# Substitutions in a minibinder against a Pseudomonas nucleotidyltransferase family protein

The target is a nucleotidyltransferase family protein from Pseudomonas.

Target sequence: MNRDRTLNLLEKCKPELGKRFGVVRLALFGSTVRDDARPDSDVDILVAFDGPATSERYFGVQFYLEDLLGSSVDLVTEKALRPELKPFIEAEAMNV

Starting binder sequence: SFREEVYEKASELINAFPGDYRKFLDKFLDEIIDAAENGASKKELFKIAIDHFDKHIGDNLDPADKEEFHKTLFRMIKIVLEKKKALQ

Every structure and binding outcome described here comes from computation, not from experiment.

## Phe46Lys

Phe46Lys, in binder helix 3, is predicted to boost binding greatly over the starting design. Phenylalanine lies against target Phe59, Gly60 and Phe63; lysine keeps both aromatic contacts, probably through its long hydrocarbon stem. Elsewhere, binder Phe53 reaches target Ser55 and binder Ile77 reaches target Phe63, while binder His70 loses its hydrogen bond to that serine. Removing the bulky ring may let the helices settle more closely. This mutant becomes the working design.

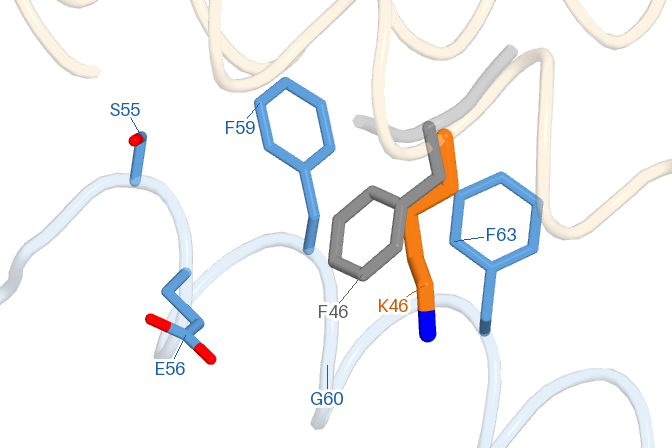
Phe46Lys beside target Phe59, Gly60 and Phe63, with the old side chain gray, the new one orange and target residues blue. Here and below, any dashes link polar atoms that lie close in one sampled model; the text goes by what most predictions agree on, which may be fewer bonds.

## Ala64Asp

Ala64Asp, in helix 4, is predicted to diminish binding sharply. Alanine only grazes target Ala80 and Arg82, whereas aspartate presses against Ala80. Binder His70 regains its hydrogen bond, but Phe53 leaves target Ser55. A carboxylate may be costly to shield from water beside a nonpolar methyl group. Ala64 stays.

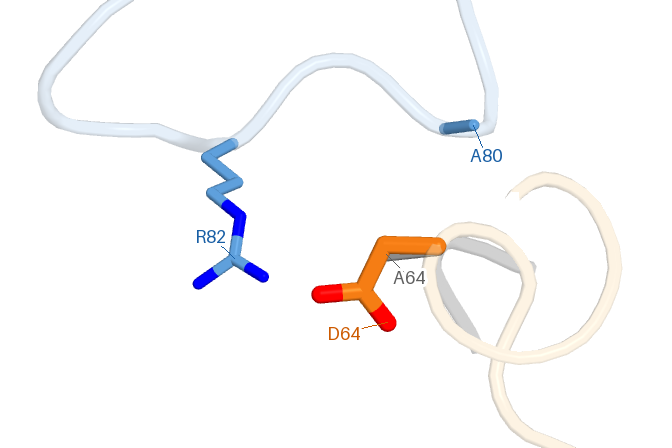
Ala64Asp with target Ala80 and Arg82.

## Phe74Ala

Predicted binding diminishes with Phe74Ala. The helix 4 ring spans target Phe59, Gln62, Phe63 and Glu66, and alanine reaches only Phe59. Binder His70 also replaces Asp54 as a hydrogen-bond partner of target Ser55. The small side chain probably leaves too much surface uncovered, and it is dropped.

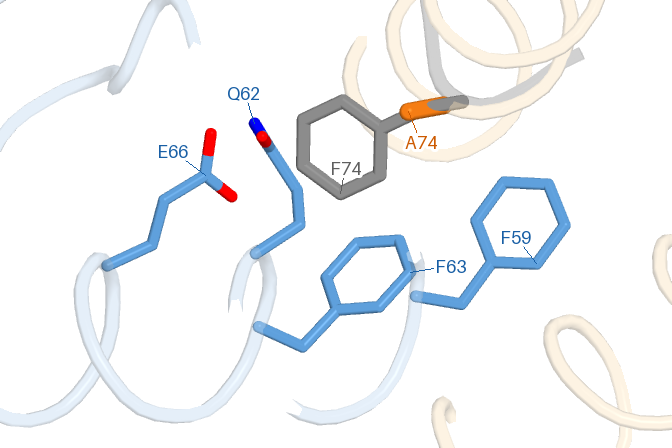
Phe74Ala with target Phe59, Gln62, Phe63 and Glu66.

## Ile77Leu

Ile77Leu is expected to diminish binding substantially. Both isomers touch target Phe63 from helix 4, but binder Phe53 loses target Ser55 as the His70 hydrogen bond returns. Moving the side-chain branch may disturb how the helices sit, though the local contact alone does not explain so large a loss. Isoleucine is kept.

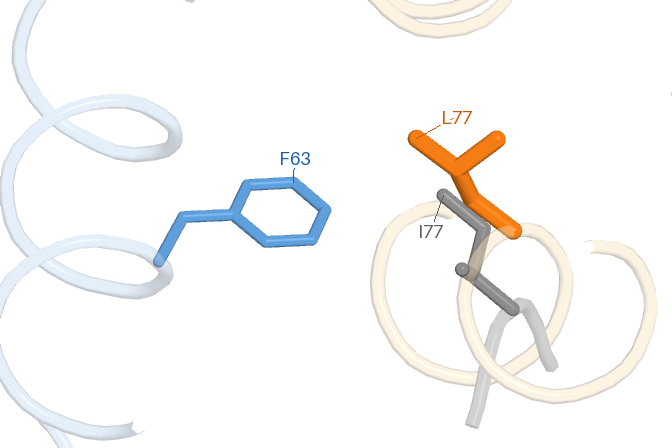
Ile77Leu next to target Phe63.

## Lys42Arg

Lys42Arg leaves predicted binding essentially unchanged. From helix 3, either residue rests on target Phe63 and forms a salt bridge with target Asp67. Both offer a long stem and a positive tip, which likely makes them interchangeable here. The working design retains lysine.

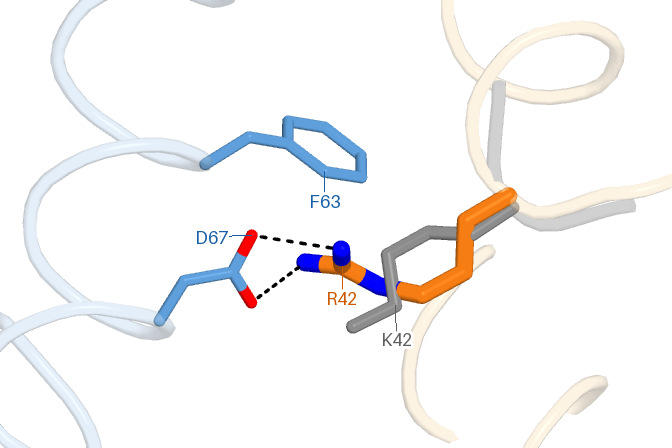
Lys42Arg with target Phe63 and Asp67.

## Lys78Met

With Lys78Met, binding is predicted to diminish. This helix 4 lysine lies along target Glu66, pairs with its charge and donates a hydrogen bond to target Ser72. Methionine has similar reach but can make neither polar interaction, and merely brushes target Phe63 and Glu66. The charged tip seems to matter, so lysine remains.

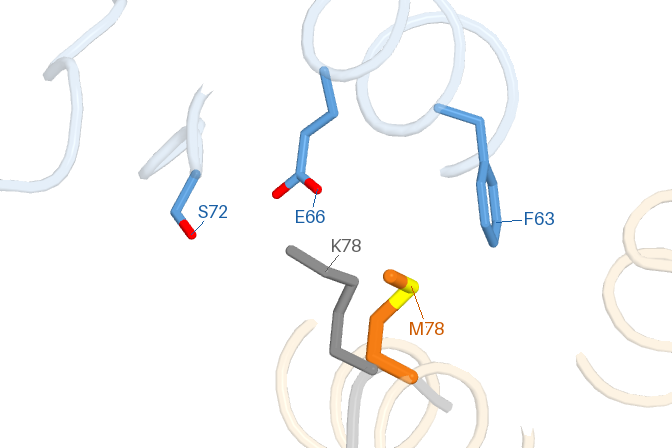
Lys78Met with target Phe63, Glu66 and Ser72.

## Ile50Gln

The model predicts that Ile50Gln greatly diminishes binding. Isoleucine in helix 3 covers target Ser55, Glu56 and Phe59, while glutamine keeps only Phe59. Binder Lys78 also stops lying closely against target Glu66. A flexible amide is probably a poor replacement for a compact hydrophobic group here, and the mutant is set aside.

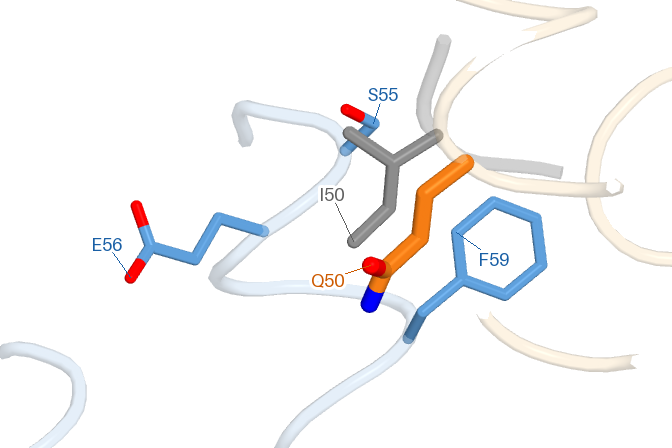
Ile50Gln with target Ser55, Glu56 and Phe59.

## Lys42Leu/Phe53Ala/Asp54Asn/Glu67Leu

Together, Lys42Leu/Phe53Ala/Asp54Asn/Glu67Leu are predicted to diminish binding. In binder helix 3, Leu42 keeps target Phe63 but cannot form the salt bridge to Asp67, Ala53 scarcely reaches target Ser55, and Asn54 hydrogen-bonds to target Glu56 instead of Ser55. In helix 4, Leu67 still covers target Tyr58, Val76 and Ala80 but gives up glutamate's hydrogen bonds to Thr77.

Binder Pro63, Ile77 and Lys78 also lose packing contacts, while His70 regains its hydrogen bond. No single substitution can be blamed, and none is carried forward.

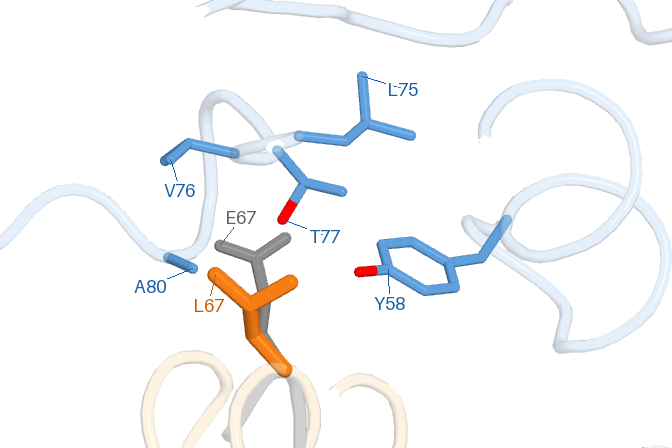
Glu67Leu with target Tyr58, Val76, Thr77 and Ala80.

## Phe53His/Asp54Glu/Glu67Ile/Lys71Arg

Phe53His/Asp54Glu/Glu67Ile/Lys71Arg is predicted to diminish binding severely. In the working design, binder Phe53 and Asp54 engage target Ser55, Glu67 hydrogen-bonds to target Thr77, and Lys71 pairs with target Asp74. The mutant cannot be placed reliably on the target, so its contacts are unknown and the cause is unresolved. It is discarded.

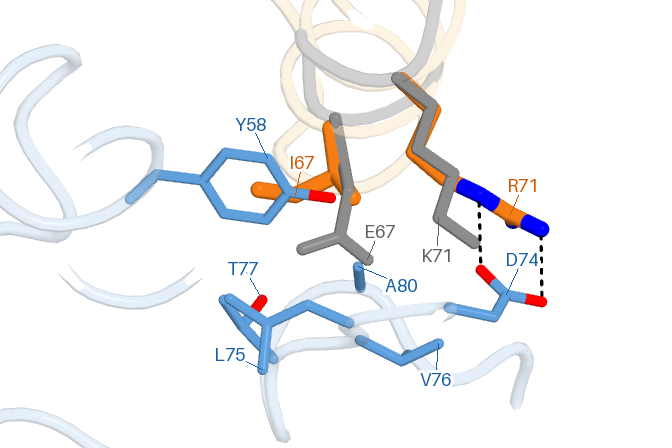
Glu67Ile and Lys71Arg with target Tyr58, Asp74, Val76, Thr77 and Ala80.

## Lys78Glu

A large drop in predicted binding follows Lys78Glu. The binding arrangement becomes too uncertain to read new contacts. Reversing the charge would remove the salt bridge to target Glu66 and bring two acids together, a plausible source of repulsion. Lys78 is retained.

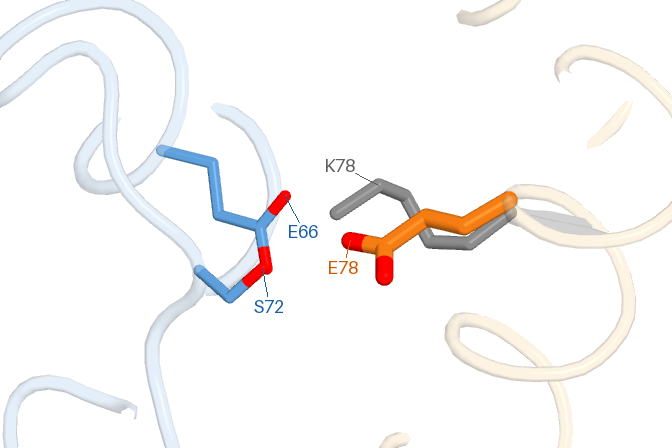
Lys78Glu laid onto the earlier design's pose, with target Glu66 and Ser72.

## His70Phe

His70Phe, in helix 4, is predicted to boost binding. Both rings contact target Ser55, Tyr58 and Phe59. Histidine makes no hydrogen bond to that serine in the working design, so little polar bonding is sacrificed, and a more hydrophobic ring likely suits the two aromatic neighbors better. Phe70 joins Lys46 in the working design.

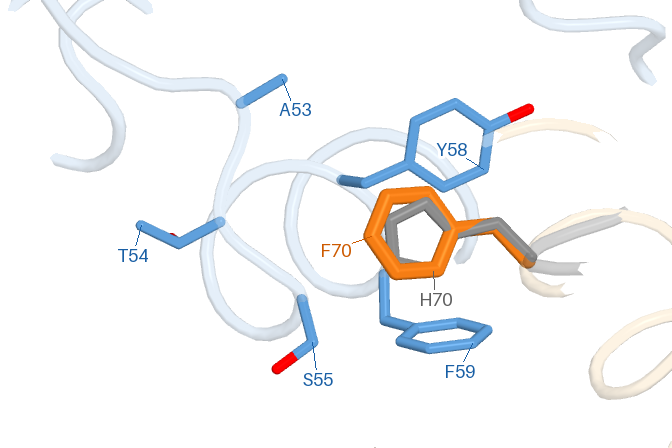
His70Phe with target Ser55, Tyr58 and Phe59.

## Leu13Thr

Leu13Thr has no appreciable effect on predicted binding. The position lies in helix 1, and neither side chain touches the target consistently, which fits the neutral result. Leucine stays.

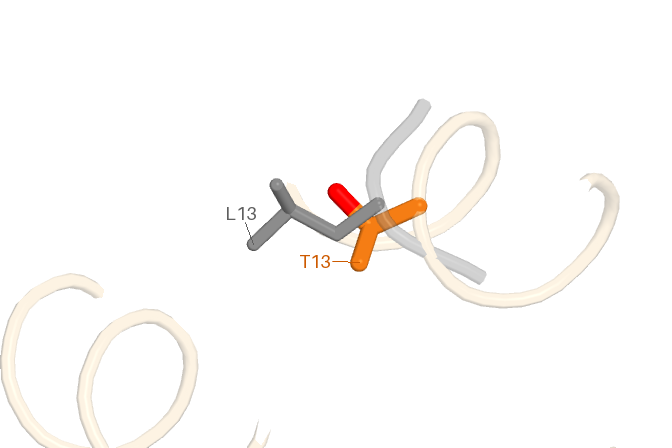
Leu13Thr, with no target residue near enough to be drawn.

## Lys78Glu with Phe70 present

On the current working design, Lys78Glu is again predicted to diminish binding. This time the contacts are readable: the salt bridge to target Glu66 and hydrogen bond to target Ser72 are gone, and the new carboxylate sits near Glu66. Together with the methionine mutant, this argues for keeping a positive charge, and lysine is kept.

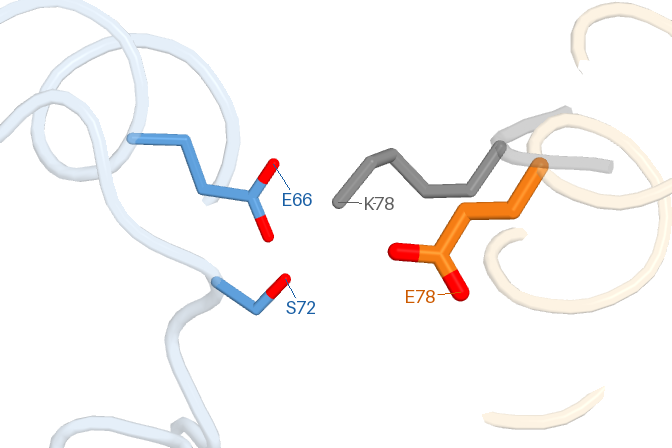
Lys78Glu with target Glu66 and Ser72.

## Ile50Gln with Phe70 present

Ile50Gln is predicted to diminish binding steeply in this background too. Here glutamine keeps all of isoleucine's neighbors, target Ser55, Glu56 and Phe59, so lost contacts cannot account for both results. The likelier shared cause is a polar amide placed where a hydrophobic side chain fits. Ile50 remains.

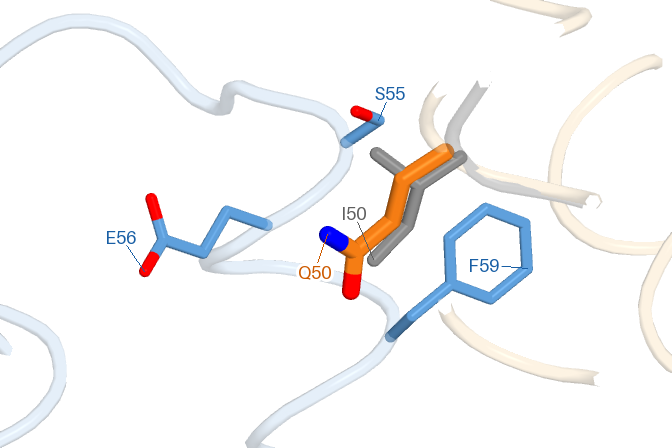
Ile50Gln alongside target Ser55, Glu56 and Phe59.

## Lys71Thr

For Lys71Thr, the prediction is greatly diminished binding. Lysine extends from helix 4 to form a salt bridge with Asp74 on a target strand. The short, neutral threonine hydrogen-bonds to target Tyr58 instead, and binder Phe74 picks up contact with target Phe59. These gains apparently do not replace the charge pair, so Lys71 stays.

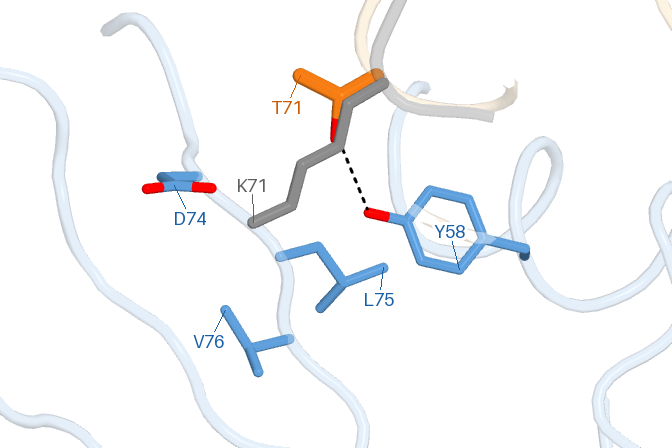
Lys71Thr with target Tyr58, Asp74, Leu75 and Val76.

## Lys42Arg/Glu67Leu/Phe69Val/Phe74His

The combination Lys42Arg/Glu67Leu/Phe69Val/Phe74His is predicted to boost binding. Binder Arg42 keeps target Phe63 and now bridges to both Glu66 and Asp67. Binder His74 preserves ring contacts with target Gln62 and Phe63 and adds a hydrogen bond to Glu66. Binder Leu67 loses target Thr77 but retains the largely nonpolar patch of Tyr58, Val76 and Ala80. Position 69, in helix 4, has no lasting target contact before or after. Elsewhere, binder Lys66 gains target Ala53, while binder Pro63 loses target Ala80.

Stronger polar pairing around target Glu66 may help, but credit cannot be assigned: Lys42Arg alone was neutral, and Glu67Leu also appeared in an unfavorable combination. All four enter the working design.

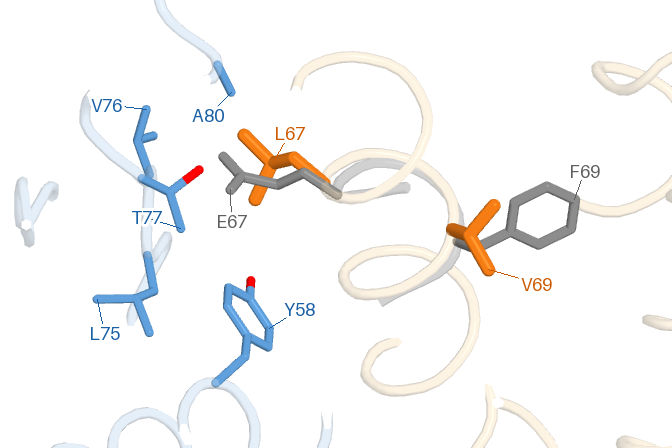
Glu67Leu and Phe69Val with target Tyr58, Val76, Thr77 and Ala80.

## Arg42Tyr/Phe53Tyr/Asp54Glu/Ile77Val

Predicted binding diminishes markedly with Arg42Tyr/Phe53Tyr/Asp54Glu/Ile77Val. Binder Tyr42 still touches target Phe63 but trades its salt bridges for a hydrogen bond to Glu66. Binder Tyr53 and Glu54 remain on target Ser55, and Val77 on target Phe63. Binder Phe70 gains target Thr54, while Lys66 loses target Ala53. The missing positive charge is a plausible cause, although it is not isolated. The working design is unchanged.

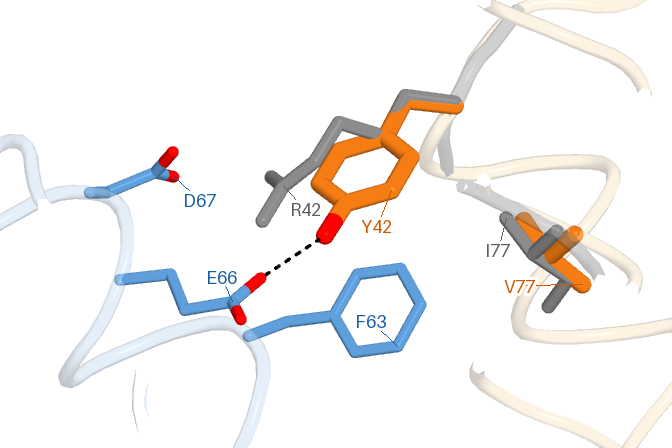
Arg42Tyr and Ile77Val with target Phe63, Glu66 and Asp67.

## Ala49Pro/Ala64Leu/Leu67Phe/Phe70Leu

Ala49Pro/Ala64Leu/Leu67Phe/Phe70Leu is expected to diminish binding heavily. Binder positions 49, 67 and 70 keep their target neighbors, and Leu64 only skims target Ala80 and Arg82. In helix 3, however, Arg42 loses target Phe63 and Glu66, and Lys46 loses target Phe59. Proline lacks the backbone hydrogen a helix needs, so Pro49 may distort this segment, though the other substitutions could contribute. None is adopted.

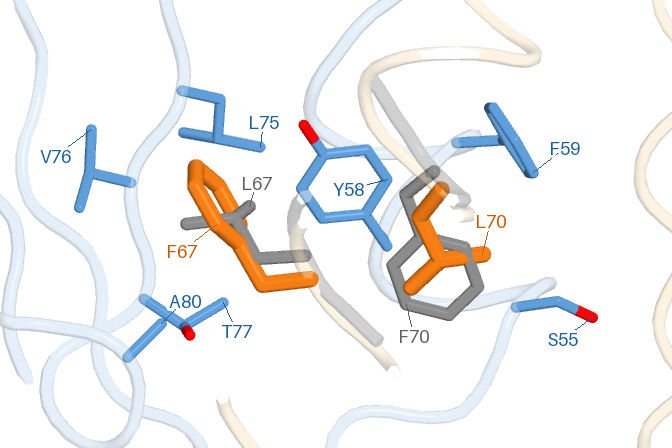
Leu67Phe and Phe70Leu with target Ser55, Tyr58, Phe59, Val76 and Ala80.

## Ile50Tyr/Phe53Tyr/Ala64Gly/Lys66Leu

Ile50Tyr/Phe53Tyr/Ala64Gly/Lys66Leu brings a large predicted loss of binding. Both helix 3 tyrosines keep their predecessors' contacts, and Gly64, like alanine, is at most lightly in touch with target Ala80. Binder Leu66 loses lysine's packing and hydrogen bond with the target's Ala53 backbone. Binder Arg42 loses target Glu66, while Phe70 gains target Thr54. Lost polar links, crowding at position 50 or a helix loosened by glycine could each matter. The mutant is not kept.

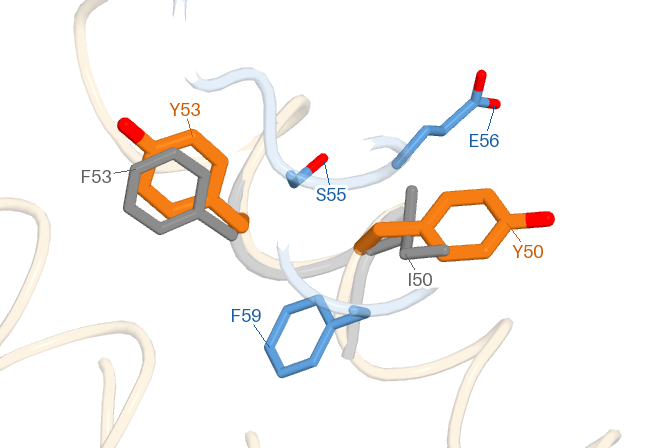
Ile50Tyr and Phe53Tyr with target Ser55, Glu56 and Phe59.

## The resulting design

The best design overall carries Lys42Arg/Phe46Lys/Glu67Leu/Phe69Val/His70Phe/Phe74His. It is predicted to bind far better than the starting design, with a confidently modelled interface.

Final binder sequence: SFREEVYEKASELINAFPGDYRKFLDKFLDEIIDAAENGASRKELKKIAIDHFDKHIGDNLDPADKLEVFKTLHRMIKIVLEKKKALQ

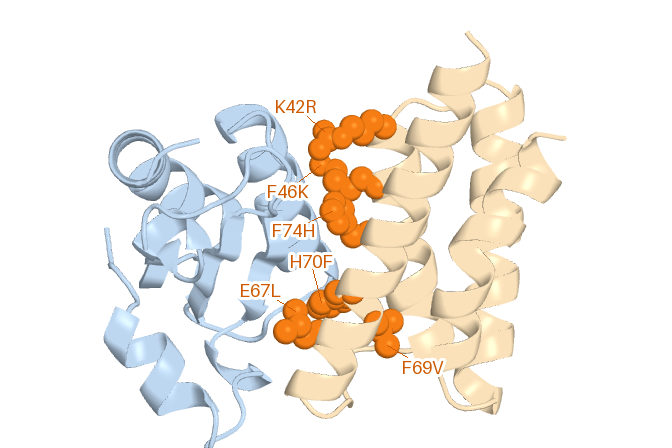
The whole final complex, with the target pale blue, the binder pale orange and side chains that differ from the start as orange spheres.

## What this target wants from a binder

The predictions favor closely fitted hydrocarbon from binder helices 3 and 4 over target Tyr58, Phe59 and Phe63. Binder Ala49, Ile50, Phe70, Leu73 and Ile77 supply it, with Leu67 extending toward target Val76 and Ala80. Shape appears to matter as much as hydrophobicity: lysine is preferred to phenylalanine at position 46, and isoleucine to leucine at 77. Position 70 favors phenylalanine over histidine, and position 74 favors a ring over alanine.

Around this patch, the predictions favor long, positive side chains facing the target's acids: Lys71 for target Asp74, Lys78 for target Glu66, and arginine or lysine at 42 for target Asp67. Binder Phe53 and Asp54 at target Ser55, and binder Lys66 at target Ala53, complete the rim, though none was tested alone.

The predictions disfavor glutamine at binder position 50, aspartate at 64, and removing or reversing the charges facing the target's acids. Proline or glycine within the contact helices deserves caution, on evidence from combined mutants only. An added hydrogen bond is no guarantee of gain, since the one between binder His70 and target Ser55 returns in several mutants predicted to bind less well.